Designing a nanobody against a Dojkabacteria protein glutaminase domain

The surface this nanobody covers is built mainly from strands and neighboring loops, with both side chains and backbone within reach. It belongs to a protein glutaminase domain-containing protein from Candidatus Dojkabacteria.

Target sequence, possibly one domain of the protein: MPEIGAIDPSELAFTEITNVFQRYISRQGNRIDPDGIACKQHAMHLLESLEKRTNVSRFAYGKVTKANPEGDNLKHKGGGVYNFHYFVIATIGEDRYVLDPYLANRIDIPIRYETYLETAYENPEAVIFSTPQIPQNSRRTILY

Starting nanobody: EVQLVESGGGLVQAGGSLRLSCVASGIDIEDNIMAWYRQPPGNERDWVATITNEDSVLADSVKGRFTVSRDNAKNTLYLQMNSLEPEDTATYYCWDDDYQIWGQGTLVTVSS

Predicted starting complex, target first:
Amino acid sequence: MPEIGAIDPSELAFTEITNVFQRYISRQGNRIDPDGIACKQHAMHLLESLEKRTNVSRFAYGKVTKANPEGDNLKHKGGGVYNFHYFVIATIGEDRYVLDPYLANRIDIPIRYETYLETAYENPEAVIFSTPQIPQNSRRTILY
Amino acid sequence: EVQLVESGGGLVQAGGSLRLSCVASGIDIEDNIMAWYRQPPGNERDWVATITNEDSVLADSVKGRFTVSRDNAKNTLYLQMNSLEPEDTATYYCWDDDYQIWGQGTLVTVSS
């Protein structure tokens, strides 16, 4: 093993969040709803698991919505059609990653922020990132 | 007393530039999803641009020519319009998606 160079702290952080994410997905089984109604709650629970079980990364909620508010819905490659979608963003160093449990049937690792839209949506041009107005300590206040 | 008020419209020659402003009062727009729409004379309203606190996107018909931005200190949304074409003639409206309100509009006329 492994005396060639020091372990990259960013690679270790990436591995830690990947393991927590994969465990979260595995424990959900068939409970991740294809309609996306519970997507905010899944983001909240995953974020809590990440904060509890890792030491290194910064986490935030992420949200996408319709680029044209009167236009096409989001066509998510996990199978759902949404007006908006929530997930977790992990920051490791200067890099941001998306953890989206609703892609678990295709992708069960963190996805680079810059490639997420093309990776996760059939119609990425109809999708725009936003930051949700979710108090981190108040799950009852905001479910979208 | 929640209002969005657009300004900066007017008559401009093809190839010219204008900057539209949308000043908000009674609300804080800092983290809101905001949009610009336009309604050409005698036609339906068309989407032009959307901005969030993370990103912005323009309709294909204006990409490369228009940009959207906001100044949180002035509580103002902007639409910078360059390389204007006669087809850009329309009344331009500001929309706050969080509050579901429209401004009153500002007319842009682009002459050939």
């Amino acid at each position: 093993m492994p005396e060639i160079g020091a372990i990259d702290p960013s690679e270790l952080a990436f591995t830690e969040i990947t393991n927590v994410f994969q465990r979260y997905i595995s424990r959900q089984g068939n409970r991740i709803d294809p309609d996306g109604i519970a997507c905010k709650q899944h983001a909240m629970h995953l974020l809590e698991s990440l904060e509890k079980r890792t030491n290194v990364s910064r986490f935030a909620y992420g949200k996408v919505t319709k680029a044209n508010p009167e236009g096409d819905n989001l066509k998510h490659k996990g199978g759902g059609v949404y007006n908006f979608h929530y997930f977790v963003i992990a920051t490791i160093g200067e890099d941001r990653y998306v953890l989206d449990p609703y892609l678990a049937n295709r992708i069960d690792i963190p996805i680079r922020y810059e490639t997420y839209l093309e990776t996760a949506y059939e119609n990425p041009e109809a999708v725009i990132f936003s930051t949700p107005q979710i108090p981190q300590n108040s799950r009852r206040t905001i479910l979208y | 007393e929640v209002q969005l008020v657009e300004s900066g419209g007017g008559l401009v020659q093809a190839g010219g530039s204008l900057r539209l402003s949308c000043v908000a009062s009674g609300i804080d727009i800092e983290d809101n999803i905001m949009a610009w729409y336009r309604q050409p004379p005698g036609n339906e309203r068309d989407w032009v641009a959307t901005i969030t606190n993370e990103d912005s996107v323009l309709a294909d018909s204006v990409k490369g020519r228009f940009t959207v931005s906001r100044d949180n200190a002035k509580n103002t949304l902007y639409l910078q319009m360059n390389s204007l074409e006669p087809e850009d003639t329309a009344t331009y409206y500001c929309w706050d998606d969080d509050y579901q309100i429209w401004g009153q509009g500002t007319l842009v006329t682009v002459s050939s």

Numbering runs sequentially along each chain and follows no antibody scheme. At the start, the binder's CDR2 lies along target residues I128 to T131, while its framework meets the target loop from A67 to E70. Every structure and binding outcome here is a computer prediction, not a measurement. Each round makes substitutions in the template, meaning the best design so far.

1. Problem: Binder V57, in CDR2, rests against target A67 and I128. What follows from V to K at position 57? Solution: Predicted affinity rises, and K57 enters the template. Lysine keeps those contacts and adds hydrogen bonds to the backbone of target P124 and V127. Its long stem probably preserves the packing while carrying an amine to carbonyl oxygens.

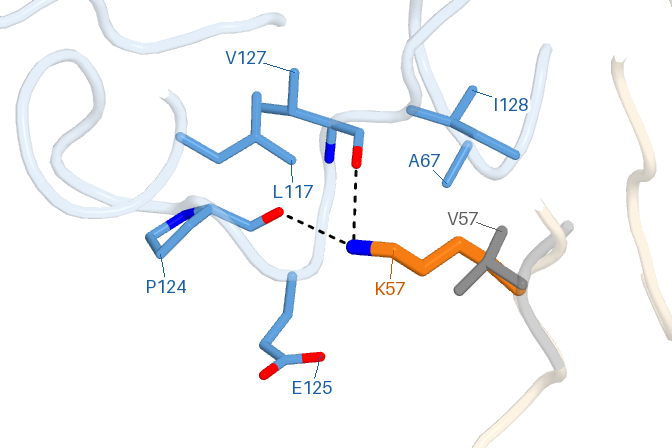
V to K at position 57, with the old side chain gray, the new one orange, and target residues including P124, V127 and I128 blue. Only one of the repeated predictions is pictured each time, with dashes for its possible hydrogen bonds; some don't hold up in repeat predictions, and the text doesn't count them.

2. Problem: Binder S56, also in CDR2, only grazes target I128. How does S to F at position 56 fare? Solution: Predicted affinity is about level, so the template stands. The ring makes the same marginal contact, suggesting that its extra bulk finds little to lie against.

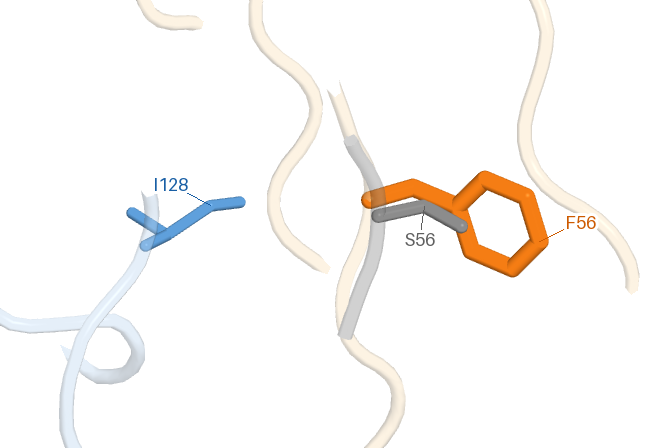
S to F at position 56, beside target I128.

3. Problem: Binder D31, in CDR1, brushes target Q133, as S56 does target I128. What comes of D to S at position 31 with S to F at position 56? Solution: Predicted binding scarcely moves, and neither substitution is kept. Both contacts remain faint, and binder K57 loses its hydrogen bond to target P124. These side chains appear peripheral.

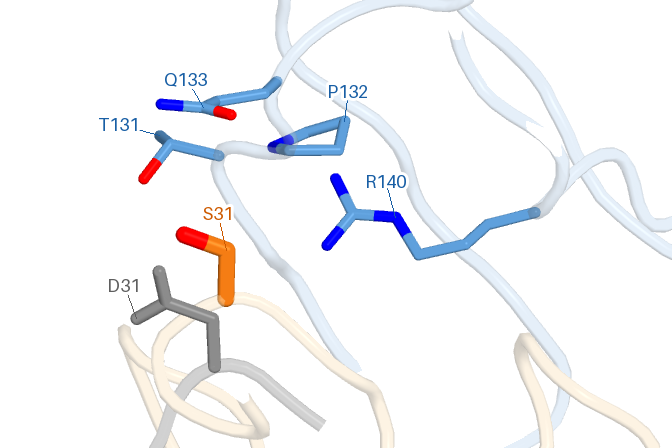
D to S at position 31, near target T131, P132, Q133 and R140.

4. Problem: In CDR2, binder T50 hydrogen-bonds to the backbone of target A67, and both T50 and D55 lean on target I128. What happens with T to V at position 50 and D to L at position 55? Solution: The pair brings a large predicted loss and is dropped. No reliable bound arrangement emerges. Valine lacks threonine's hydrogen-bonding hydroxyl, a plausible cause, but the leucine could also be responsible.

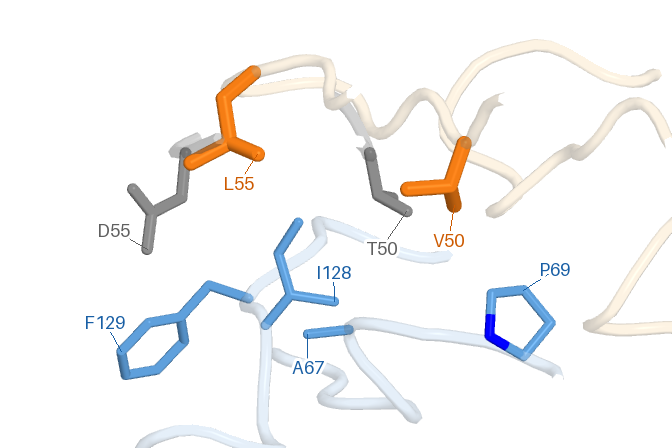
T to V at position 50 and D to L at position 55, with target A67 and I128.

5. Problem: Binder T52, in CDR2, sits against target I128, F129 and S130 and hydrogen-bonds to the F129 backbone. What does T to V at position 52 do? Solution: It is predicted to weaken binding greatly, and T52 stays. The binder can no longer be placed with confidence. A methyl group replaces the hydroxyl and may fit poorly against polar backbone.

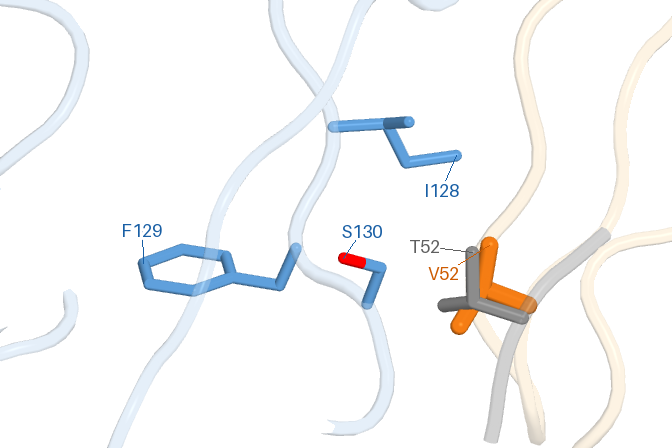
T to V at position 52, with target I128, F129 and S130.

6. Problem: Binder K57 contacts target A67 and I128 and bonds to the backbone of P124 and V127. How does K to Y at position 57 compare? Solution: Predicted affinity falls steeply, leaving the template unchanged. The modelled complex is too uncertain to yield contacts, but a rigid ring may be unable to follow lysine's path.

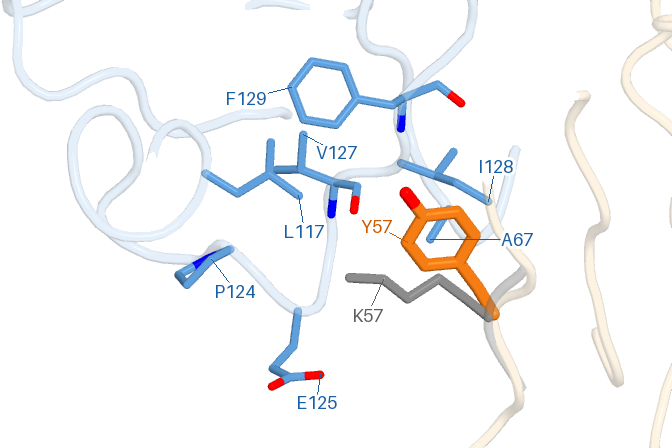
K to Y at position 57, overlaid on the template's pose near target P124, V127 and I128.

7. Problem: Binder K57 has the same packing and backbone bonds in this round. What about K to L at position 57? Solution: The result is a predicted loss, so lysine remains. Leucine only skims target A67, E125, V127 and I128, although binder I33 regains a contact with target T65. Lost hydrogen bonds and looser packing probably both contribute.

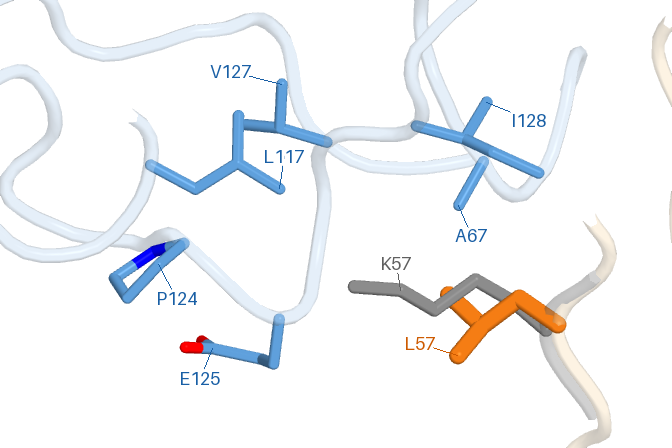
K to L at position 57, with target A67, E125, V127 and I128.

8. Problem: Again starting from binder K57, with its stem on target I128 and its tip at the backbone, what does K to I at position 57 bring? Solution: Predicted affinity falls, and the template holds. Isoleucine nestles against target A67 and I128, but its side chain cannot hydrogen-bond, and binder T50 loses contact with I128. Packing alone seems unable to replace the amine.

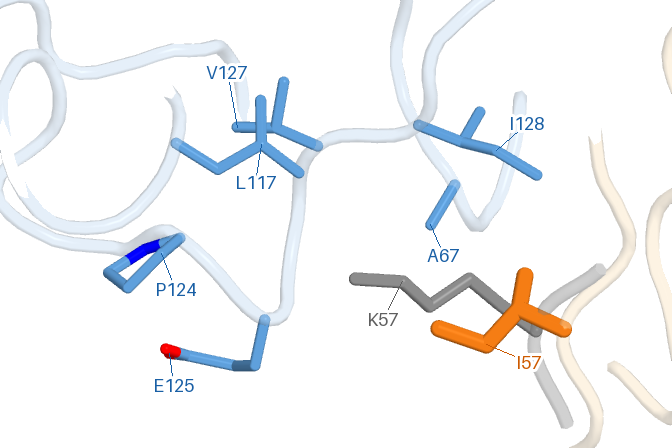
K to I at position 57, with target A67, P124, V127 and I128.

9. Problem: Binder T52 lies along target I128 to S130, and D55 touches target I128. What is the effect of T to K at position 52 with D to S at position 55? Solution: Together they are predicted to weaken binding severely, and neither is retained. No dependable pose results. Lysine may be too long for a site so near the target strand, though its effect cannot be separated from the serine's.

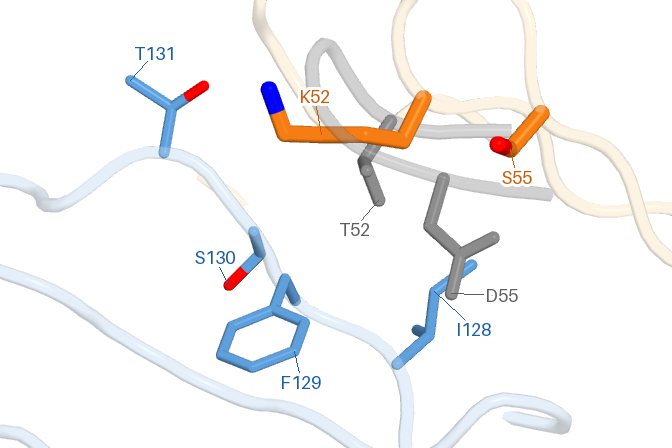
T to K at position 52 and D to S at position 55, along target I128 to T131.

10. Problem: Binder T50 and T52 bond to the target backbone at A67 and F129, respectively. How do T to A at position 50 and T to R at position 52 fare together? Solution: Predicted affinity falls sharply, so both threonines stay. The binder's placement becomes uncertain. A missing hydroxyl at 50, crowding by arginine at 52, or both could account for this.

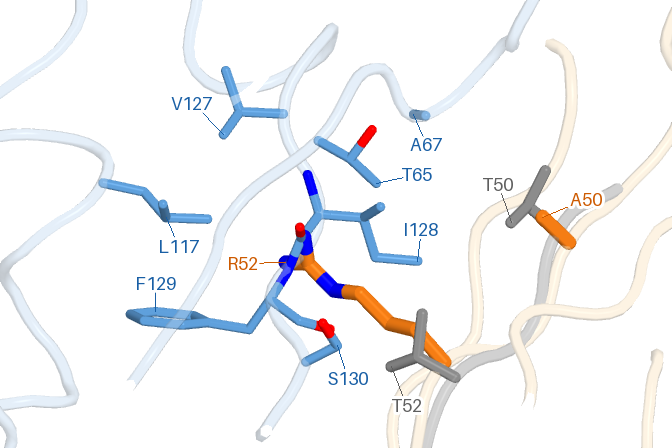
T to A at position 50 and T to R at position 52, overlaid on the template's pose near target A67 and F129.

11. Problem: Binder T52 contacts target I128, F129 and S130, with a hydrogen bond to the F129 backbone. What follows from T to A at position 52? Solution: Predicted affinity holds roughly steady, and the template keeps T52. Alanine still meets target I128 and S130 but forfeits the hydrogen bond. Binder N53 and E54 shed some contacts, while D97 gains one with target P69. The hydroxyl thus seems dispensable, and valine's problem may be nonpolar bulk in a tight, polar spot.

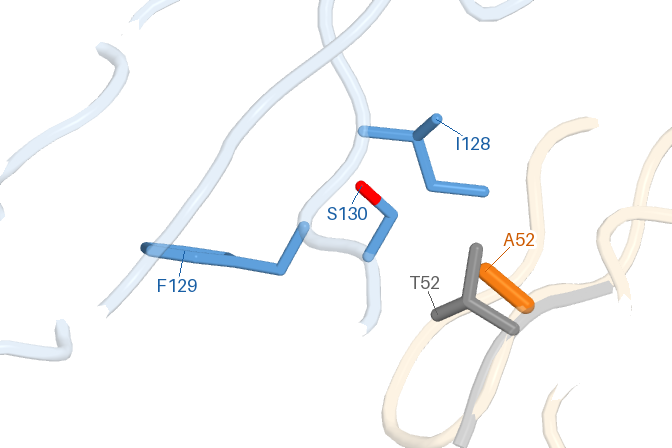
T to A at position 52, with target I128, F129 and S130.

12. Problem: Binder I33, in CDR1, lightly touches target T65 and S130, while D55 rests on target I128. What comes of I to V at position 33 with D to E at position 55? Solution: The round yields a predicted gain, and both substitutions join the template. V33 only brushes target T65, whereas E55 lies against target I128 and F129 and hydrogen-bonds to the F129 backbone. Glutamate's longer reach is a plausible explanation, but neither substitution is tested alone.

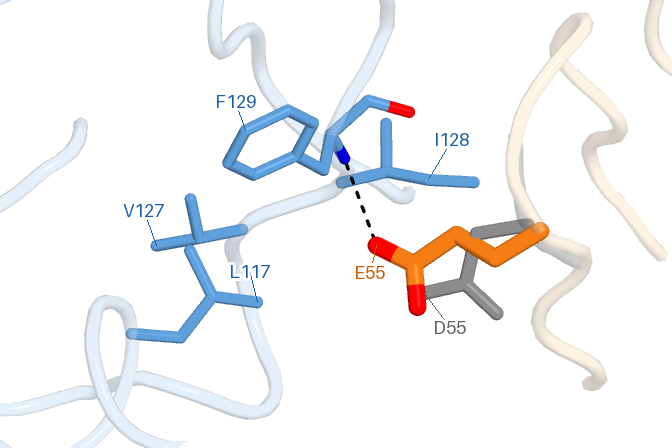
D to E at position 55, with target L117, V127, I128 and F129.

13. Problem: Binder S56 makes only glancing contact with target I128. What does S to P at position 56 do? Solution: A large predicted loss follows, and serine stays. Proline touches I128 just as lightly, but binder E54 loses its hold on target S130 and T131, even as D31 gains contact with T131. Since phenylalanine is tolerated here, proline's constrained backbone probably distorts CDR2.

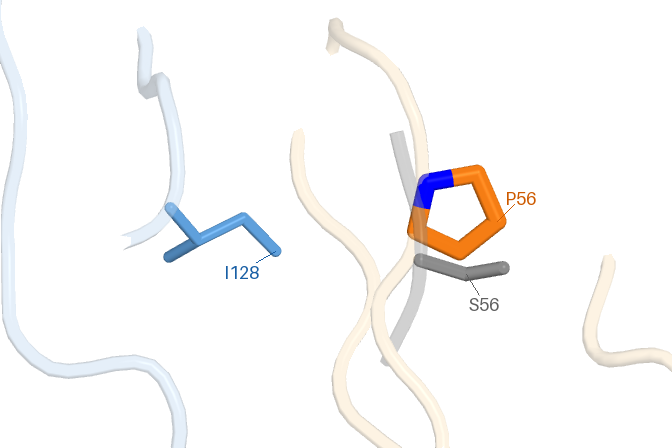
S to P at position 56, beside target I128.

14. Problem: Binder E54, in CDR2, forms a salt bridge with target R96, hydrogen-bonds to Y113 and T131, and lies against F129, S130 and T131. How does E to I at position 54 compare? Solution: It is predicted to strengthen binding, and I54 enters the template. Isoleucine retains only the packing with target F129 and S130, and binder N53 loses its hydrogen bonds to T131. The contacts alone do not explain the result. Perhaps a nonpolar side chain suits F129 better than a charge that must shed water.

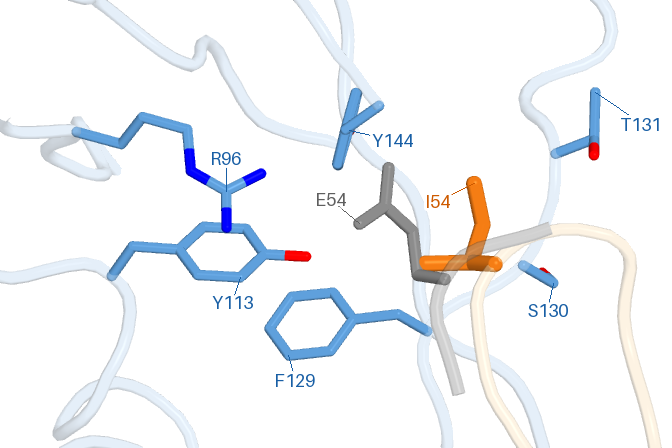
E to I at position 54, with target R96, Y113, F129, S130 and T131.

15. Problem: Binder T50 and E55 both touch target I128 and bond to the backbone of A67 and F129, respectively. What happens with T to V at position 50 and E to I at position 55? Solution: Predicted affinity falls far below that of the template, which is kept. There is no trustworthy pose to inspect. Neither new side chain can hydrogen-bond, so either substitution might be the cause.

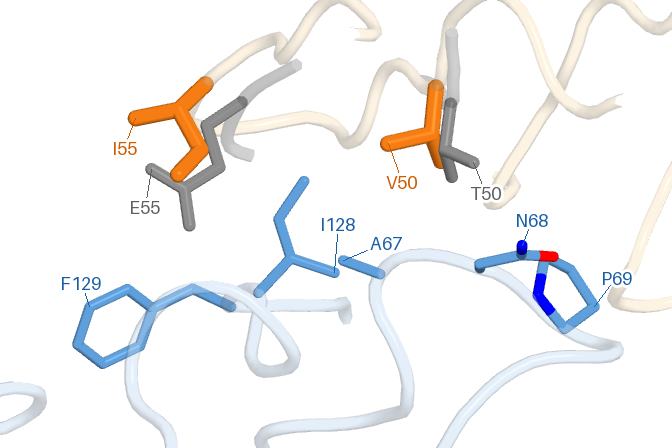
T to V at position 50 and E to I at position 55, with target A67, I128 and F129.

16. Problem: Binder A35, in CDR1, sits against target P69, and K57 bonds to the backbone of target P124 and V127. What results from A to W at position 35 with K to N at position 57? Solution: The predicted loss is large, and both are discarded. The model finds no convincing complex. Tryptophan may crowd P69 and asparagine may fall short of the backbone, but this round cannot distinguish the two.

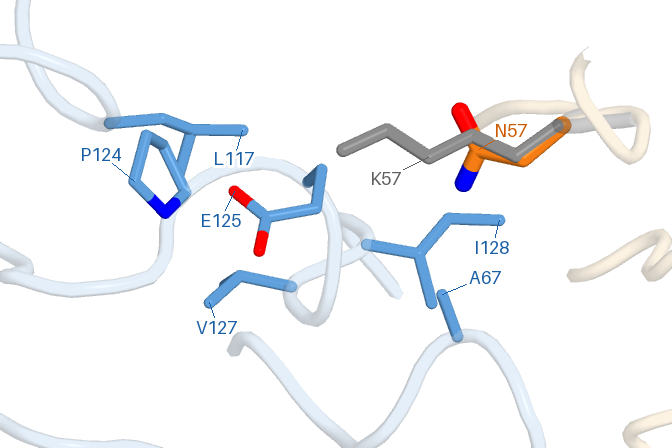
K to N at position 57, overlaid on the template's pose near target P124, V127 and I128.

The best design overall carries I to V at position 33, E to I at position 54, D to E at position 55 and V to K at position 57. Its predicted affinity is far above the starting design's, and its interface is modelled with confidence.

Final nanobody: EVQLVESGGGLVQAGGSLRLSCVASGIDIEDNVMAWYRQPPGNERDWVATITNIESKLADSVKGRFTVSRDNAKNTLYLQMNSLEPEDTATYYCWDDDYQIWGQGTLVTVSS

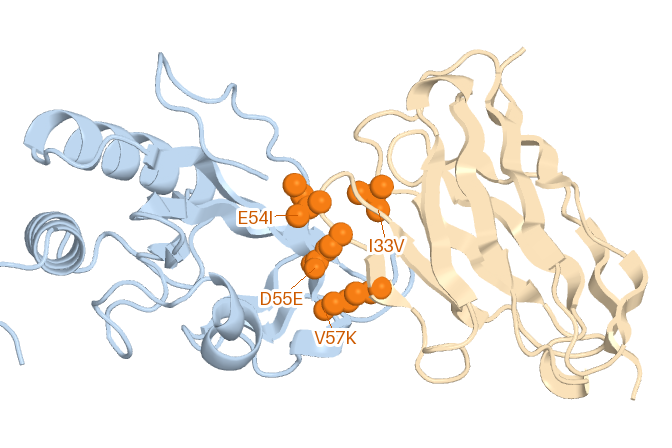
The whole final complex, with the target pale blue, the binder pale orange and side chains that differ from the start as orange spheres.

The predictions favor a binder whose CDR2 packs around target I128 while hydrogen-bonding to nearby backbone. At binder position 57, that means a long, flexible donor, with lysine preferred to valine, leucine, isoleucine and tyrosine. Position 54 favors nonpolar isoleucine over glutamate, and position 52 suits threonine or alanine. Threonine at 50 and glutamate at 55 reach the backbone of target A67 and F129, though the evidence for each comes from paired substitutions.

The target's A67 to E70 loop supports the rest of the modelled interface. Binder A35, W95 and D97 meet P69, aromatic Y37 and W47 engage N68 and its neighbors, and R45 pairs with E70. Of these binder residues, only A35 is varied.

The predictions show no benefit from phenylalanine at 56, with or without serine at 31, and weigh heavily against valine at 52, proline at 56 and tyrosine at 57. With less certainty, they also discourage removing the hydroxyl at 50, or placing long basic residues at 52, nonpolar ones at 55 or a bulky ring at 35.